Researcher: The target is a sulfotransferase from Bradyrhizobium, possibly just one domain of it: MSQDANRGATVCFLLGLPRSGTTLLAHLLQQHPEITAPPEPWLMLALEAFGRVDHRHPAGTSLIETATSEFLGRIDRAAVSRAFADAAYGAYLSSAGKRIIVDKTPRYWMVLDYLDLLYPESLTQNS

The starting design is a 63-residue minibinder: MKRLRRIISGNGGKIILAVYNDPEAAKEVMEILMKILEKIDEGESEEDLEKLMKELIKESEKR

Modelled complex:
């Protein structure tokens, strides 16, 4: 039953300011036989938004935040979101038959604090 | 948190962030990334970058 040698995906995030060259890098990396680089998954932006309410929501932001506060206040959202990401990246890797997924979504520069929270164990490119 | 903001400011607005389940494989991949990134910054042609990538892949498979 247990085949958990792979507790999470090996994921490489490529992010940056506009025109920082991440698209070319992802293209080159995809030539590696163990790497898959899907077109911009945007997953980290979706997960960062989990539980947030658009300020223009027609039902009113305050009403929705009050209604969901009990549920959201009782779960560890970072842990839940990390588990979701592991499953999602893992599913993509299994479908592609690869070991390493490259998530190139340059807009992730907008959620760096969230990435640091969700992946505190990460390695980064030094200059 | 502030660690990543500092890194992207210092690296010309780009960052590579890797999460590894296999530390030795991840280290080799990061080394490939660093070599390719250096050549991109030096302005190597796409054709030469593809050739370099093939050589790096071949070298990593020797292990």
């Amino acid at each position: 039953m247990s085949q958990d040698a792979n507790r999470g995906a090996t994921v490489c995030f490529l992010l940056g300011l506009p025109r920082s060259g991440t698209t070319l890098l992802a293209h080159l990396l995809q030539q590696h036989p163990e790497i898959t680089a899907p077109p911009e998954p945007w997953l980290m932006l979706a997960l960062e938004a989990f539980g947030r309410v658009d300020h223009r929501h027609p039902a009113g932001t305050s009403l929705i935040e009050t209604a969901t506060s009990e549920f959201l206040g009782r779960i560890d959202r970072a842990a839940v979101s990390r588990a979701f990401a592991d499953a999602a990246y893992g599913a993509y890797l299994s479908s592609a038959g690869k070991r390493i997924i490259v998530d190139k979504t340059p807009r992730y520069w907008m959620v760096l604090d969230y990435l640091d929270l969700l992946y505190p164990e990460s390695l980064t490119q030094n200059s | 948190m502030k660690r990543l903001r500092r890194i992207i400011s210092g690296n010309g607005g780009k960052i590579i962030l890797a999460v590894y389940n296999d530390p030795e494989a991840a280290k080799e991949v990061m080394e490939i990334l660093m070599k390719i990134l250096e050549k991109i910054d030096e302005g190597e042609s796409e054709e030469d970058l593809e050739k370099l990538m093939k050589e790096l892949i071949k070298e990593s498979e020797k292990r």

Where does it sit?

Modeller: Its second strand pairs with the target strand running from Val11 to Leu15, while its helices cover the target's Leu24, Leu25, Leu28 and Leu29. All structures and binding outcomes here are computed, not measured. Each round changes the binder and is compared with the baseline, the best design so far.

Researcher: Are Val19 to Trp and Met53 to Leu likely to make the binder stickier?

Modeller: No, likely less sticky, with no reliable pose predicted. Val19 paired with the target's Val11, and Met53 lay against its Leu28 and Gln31. A bulky indole or a branched leucine may fit poorly, but the effects can't be separated.

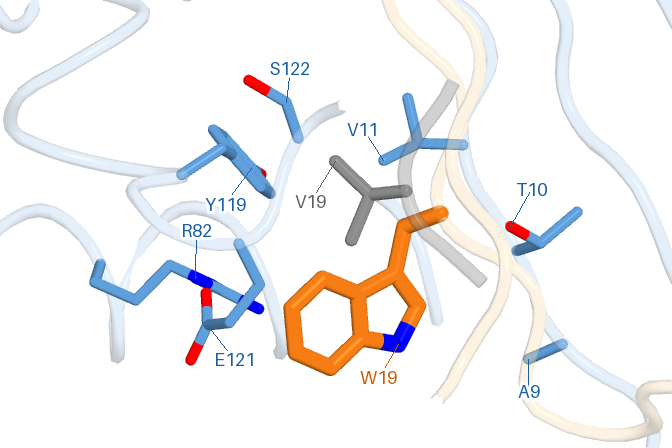
Binder Val19 to Trp near target Val11, Tyr119 and Glu121, with the old side chain gray, the new one orange and target residues blue. Dashes in these pictures mark polar contacts in a single prediction; the text goes by what most predictions agree on, which may be fewer bonds.

Researcher: Before I order Tyr20 to Arg with Leu33 to Phe, do they hurt binding?

Modeller: No, they're predicted to be essentially neutral. Tyr20 hardly reached the target. Arginine forms a salt bridge with target Glu121 but nears the positive Arg82, which may cancel the gain. Phe33 keeps target Leu25 and loses Leu29.

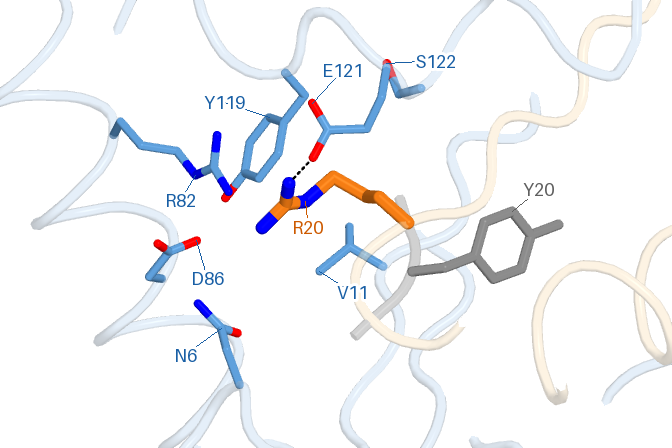
Binder Tyr20 to Arg near target Arg82, Tyr119 and Glu121.

Researcher: Would Gly13 to His hurt the binder's grip?

Modeller: No, predicted binding holds steady. Glycine only grazed the target, whereas histidine hydrogen-bonds to the backbone of its Ser20, apparently to little effect.

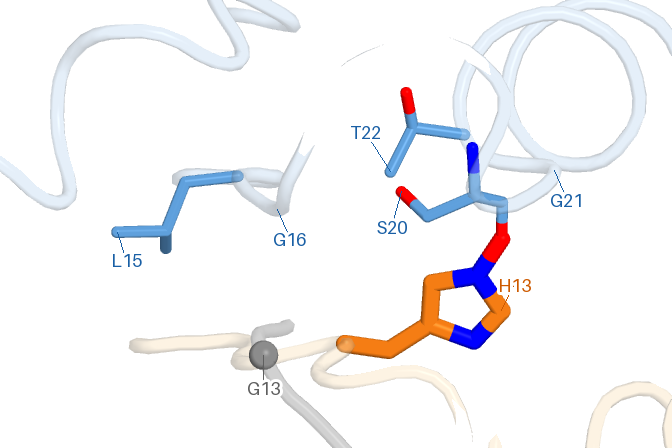
Binder Gly13 to His near target Gly16 and Ser20, with the old binder laid onto the new pose.

Researcher: Is Val19 to Ile likely to make it stickier?

Modeller: No, likely unchanged. Isoleucine rests on target Cys12, giving up valine's pairing with Val11 and its contacts with Tyr119 and Glu121. It seems an even trade.

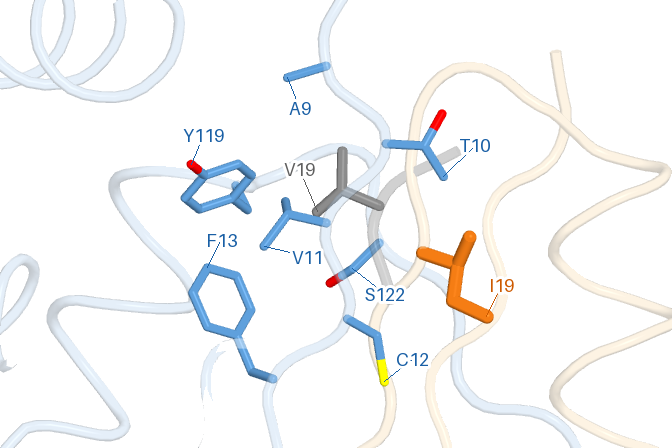
Binder Val19 to Ile near target Val11, Cys12 and Tyr119.

Researcher: Should I expect Asn21 to Gly with Ala25 to Asp to hurt binding?

Modeller: No, they're predicted to help, and they make the new baseline. Ala25 only brushed target Arg99, while aspartate forms salt bridges with Arg7 and Arg99 and a hydrogen bond to Thr10. Gly21 drops asparagine's hydrogen bonds, and the pose shifts, with binder Tyr20 now pairing with target Val11. Matching that positive patch plausibly helps, though neither change is isolated.

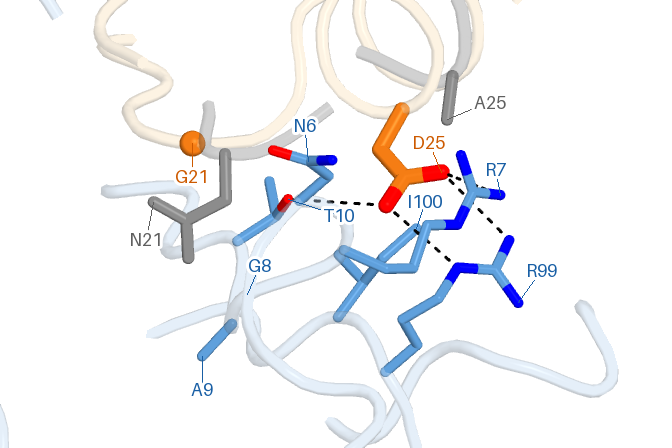
Binder Ala25 to Asp and Asn21 to Gly near target Arg7, Thr10 and Arg99.

Researcher: Would Glu28 to Gln weaken the grip?

Modeller: No, the prediction holds steady. Glutamine keeps the hydrogen bond to target His32, though not the packing, so the charge seems dispensable.

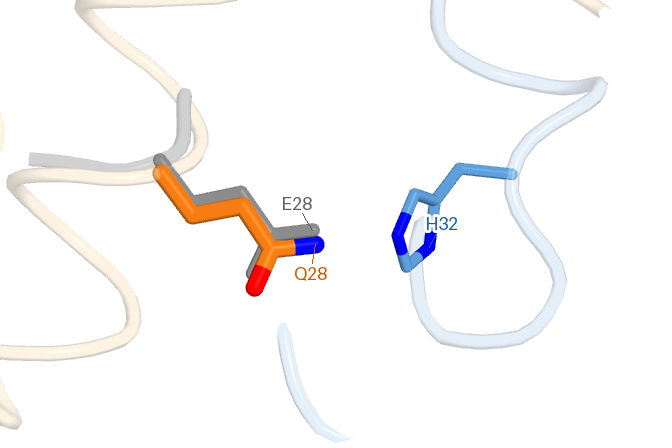
Binder Glu28 to Gln beside target His32.

Researcher: Are Leu4 to Glu and Tyr20 to Thr likely to add stickiness?

Modeller: No, likely no difference. Position 4 goes from no lasting contact to skimming the target. Threonine keeps tyrosine's pairing with target Val11 and contact with Tyr119, and adds a hydrogen bond to Glu121. The ring appears optional.

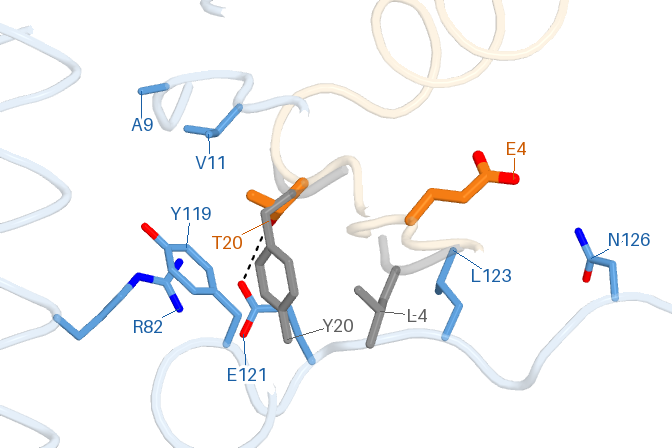
Binder Tyr20 to Thr and Leu4 to Glu near target Val11, Tyr119, Glu121 and Leu123.

Researcher: Before Arg6 to His and Leu17 to Lys go on the order sheet, do they hurt?

Modeller: No, they're computed to be about neutral. Neither residue at position 6 holds the target. Leu17 touched target Cys12, and lysine lies against Leu14 and Leu25 instead, its long carbon chain perhaps standing in for leucine.

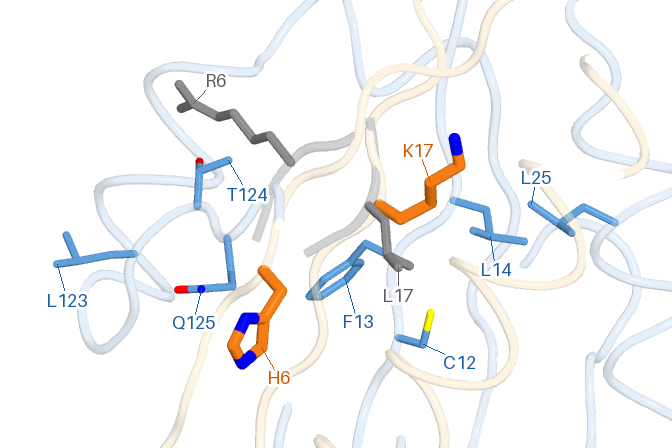
Binder Leu17 to Lys and Arg6 to His near target Cys12, Leu14, Leu25 and Thr124.

Researcher: Would Glu24 to Asp with Glu50 to Lys loosen the grip?

Modeller: No, modelled binding stays level. Asp24 just reaches target Arg7, where glutamate had no lasting contact. Lys50 loses most of glutamate's contact with target Leu28, suggesting that it matters little.

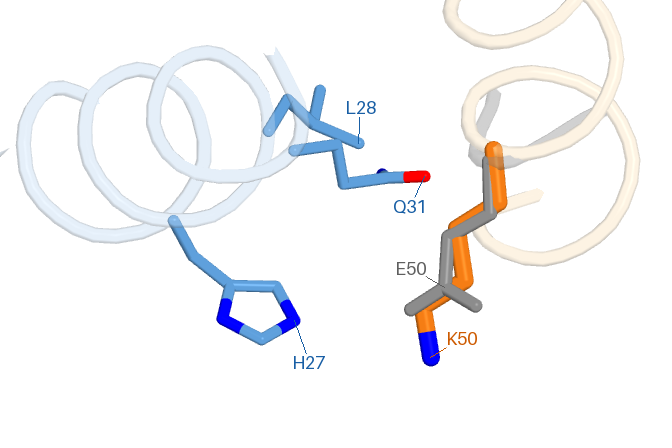
Binder Glu50 to Lys near target His27, Leu28 and Gln31.

Researcher: Are Arg3 to His and Leu17 to Arg likely to make it stickier?

Modeller: No, likely the same. Position 3 loses a glancing contact with target Thr124, and Arg17 leaves Cys12 to brush Phe13 and Leu14. Position 17 again seems tolerant.

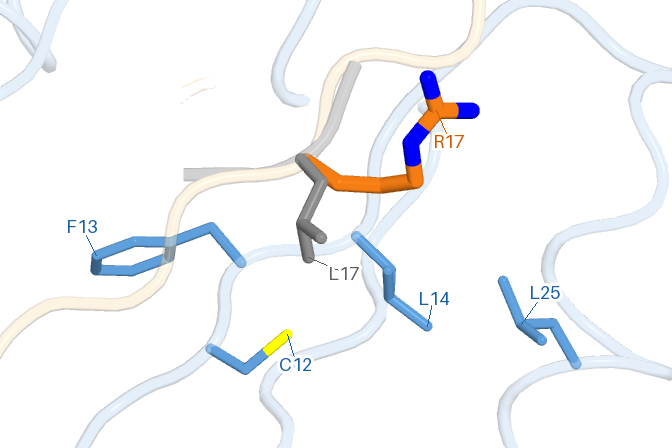
Binder Leu17 to Arg near target Cys12, Phe13 and Leu14.

Researcher: If I order Glu28 to Gly, does binding suffer?

Modeller: No, it's predicted to be neutral. Both the hydrogen bond and the packing with target His32 disappear, so glutamate probably contributes little overall.

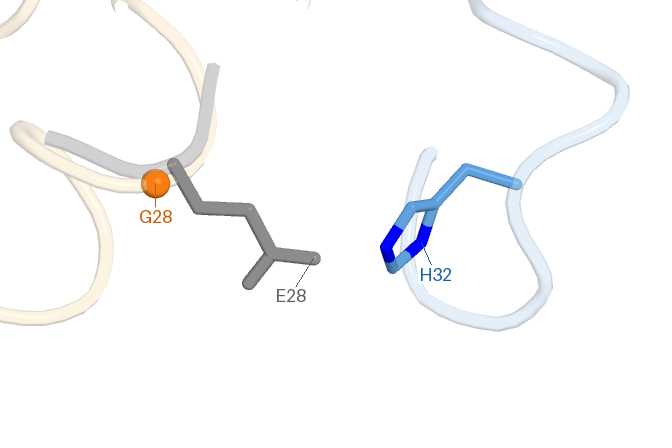
Binder Glu28 to Gly beside target His32.

Researcher: Would Ile57 to Met hurt the grip?

Modeller: No, it's expected to hold. Methionine keeps target Gln31 and His32 while losing Pro33, so either hydrophobic side chain seems to serve.

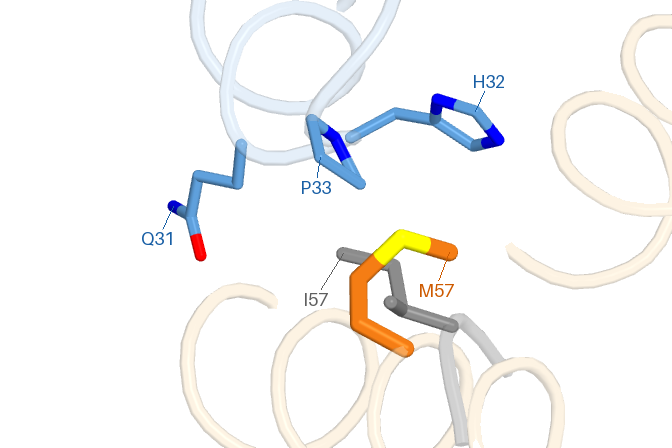
Binder Ile57 to Met near target Gln31, His32 and Pro33.

Researcher: Is Glu24 to Arg likely to make it stickier?

Modeller: Yes, likely stickier, and it joins the baseline. Glutamate made no lasting contact, while arginine lies against target Arg7. Arginines can stack despite their like charges, but the contacts don't fully explain this gain.

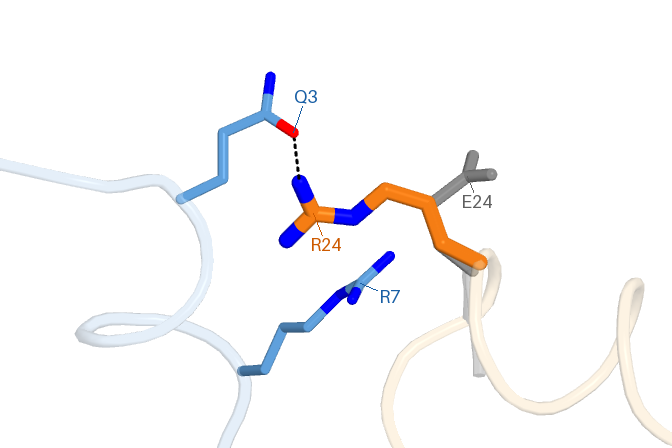
Binder Glu24 to Arg near target Gln3 and Arg7.

Researcher: Before I order Ile16 to Thr with Ala18 to Phe, do they hurt?

Modeller: No, the prediction improves, and both are carried forward. They keep their backbone pairing with target Leu15 and Phe13, respectively, though Thr16 loses Leu112. Alanine touched only Phe13, whereas the new ring also reaches Leu115, Asp116 and Tyr119. Filling that largely hydrophobic patch is a plausible cause, but the changes come together.

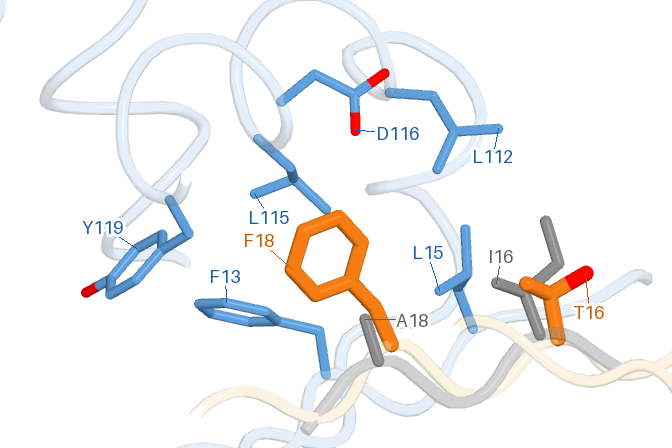
Binder Ala18 to Phe and Ile16 to Thr near target Phe13, Leu15, Leu115 and Tyr119.

Researcher: Would Arg24 to Glu with Leu49 to Trp hurt the grip?

Modeller: Yes, predicted binding weakens, so the baseline stays. Glu24 loses arginine's contact with target Arg7 and a salt bridge that has appeared with Asp4. Trp49 sits on target Leu24 rather than Leu28. Undoing the earlier gain probably contributes, and tryptophan's bulk may too.

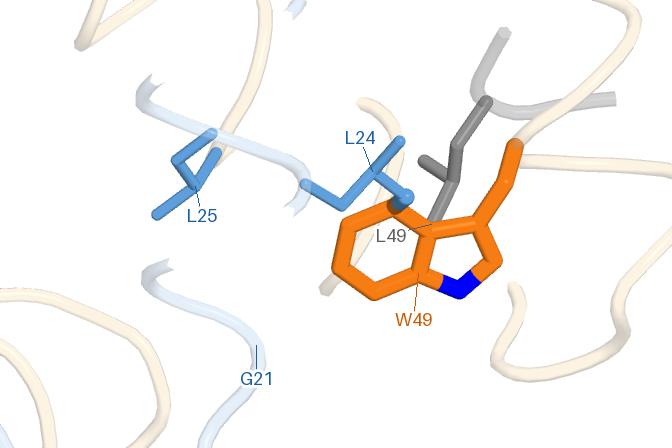
Binder Leu49 to Trp near target Leu24 and Leu25, with the old binder laid onto the new pose.

Researcher: Is Glu28 to Met likely to make it stickier?

Modeller: Yes, likely stickier, and it enters the baseline. Methionine replaces the hydrogen bond to target His32 with packing, and binder Ser60 now hydrogen-bonds to that histidine. Since glutamine and glycine made no difference, a long nonpolar side chain may be what suits this spot.

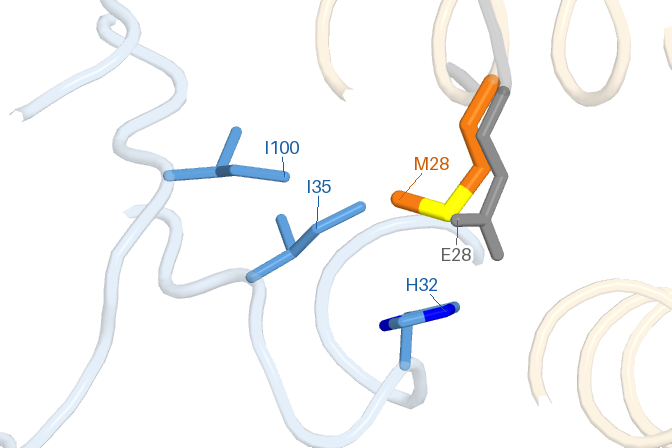
Binder Glu28 to Met near target His32, Ile35 and Ile100.

Researcher: Before I order Asp25 to Lys with Met28 to Ala, do they hurt?

Modeller: Yes, predicted binding suffers greatly. Lysine loses the salt bridges to target Arg7 and Arg99 and puts a positive charge beside Arg99, while alanine no longer reaches His32. Charge reversal probably weighs heavily, though its share isn't isolated.

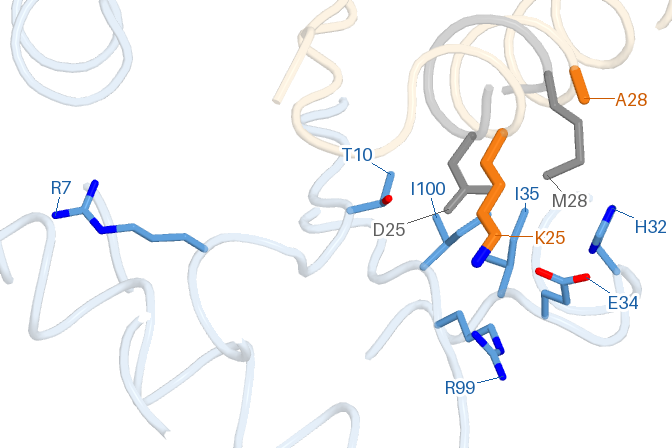
Binder Asp25 to Lys and Met28 to Ala near target Arg7, His32 and Arg99.

Researcher: Would Asp22 to Tyr hurt the grip?

Modeller: Yes, the modelled grip weakens. Tyrosine keeps aspartate's contacts with target Arg7 and Thr10 and even adds a hydrogen bond to Arg7's backbone. However, binder Arg24 loses its hold on Arg7, so the ring may disrupt a more useful arrangement.

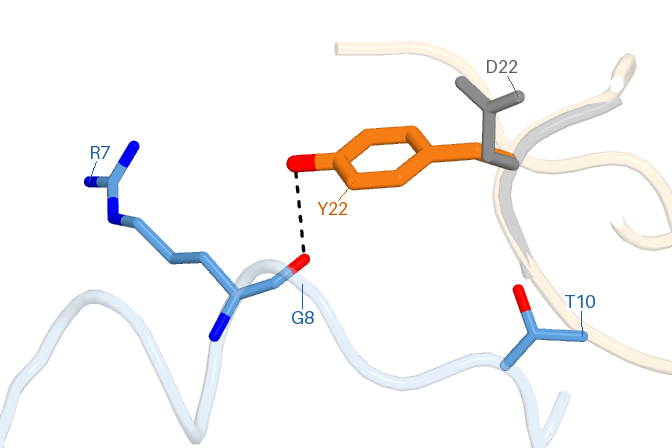
Binder Asp22 to Tyr near target Arg7, Gly8 and Thr10.

Researcher: Are Lys14 to Glu and Val19 to Ile likely to make it stickier?

Modeller: No, likely less sticky. Glu14 loses lysine's backbone pairing with target Leu17, while position 19 stays on Cys12. Ile19 was neutral on an earlier baseline, which points to Glu14 without proving it.

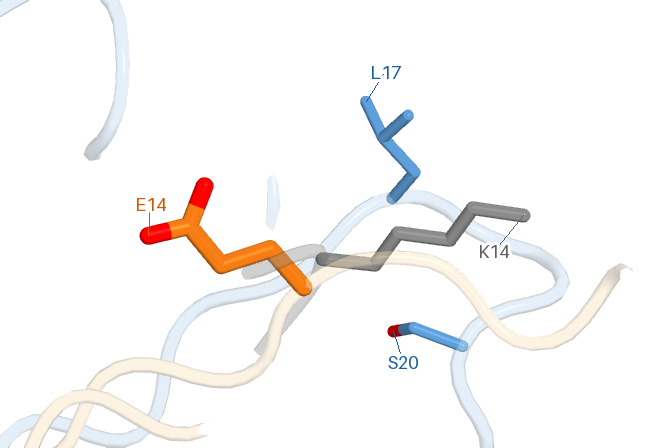
Binder Lys14 to Glu near target Leu17 and Ser20.

Researcher: Which design comes out best?

Modeller: The one carrying Ile16 to Thr, Ala18 to Phe, Asn21 to Gly, Glu24 to Arg, Ala25 to Asp and Glu28 to Met. It's predicted to bind far better than the start, with a confidently modelled interface: MKRLRRIISGNGGKITLFVYGDPRDAKMVMEILMKILEKIDEGESEEDLEKLMKELIKESEKR

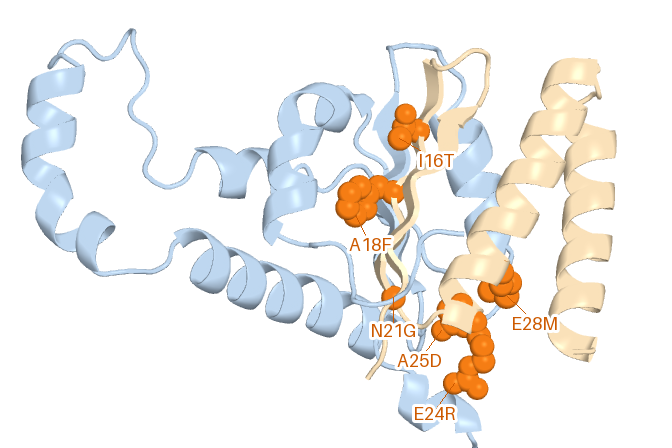
The final complex, with the target pale blue, the binder pale orange and side chains that differ from the start as orange spheres.

Researcher: So what does this target want from a binder?

Modeller: The predictions favor a strand whose positions 14, 16, 18 and 20 pair with target Leu17, Leu15, Phe13 and Val11, with an aromatic ring at 18 reaching Leu115 and Tyr119. On the binder's first helix, they favor aspartate at 25 facing target Arg7 and Arg99, arginine at 24 against Arg7, and methionine at 28 on His32. Hydrophobic side chains at binder positions 33, 36, 37, 40, 49 and 53 cover the patch around target Leu25 and Leu28.

They disfavor tyrosine at binder position 22. Lysine at 25, alanine at 28, glutamate at 14, leucine at 53 and tryptophan at 19 or 49 also call for caution, although each appears only alongside another change.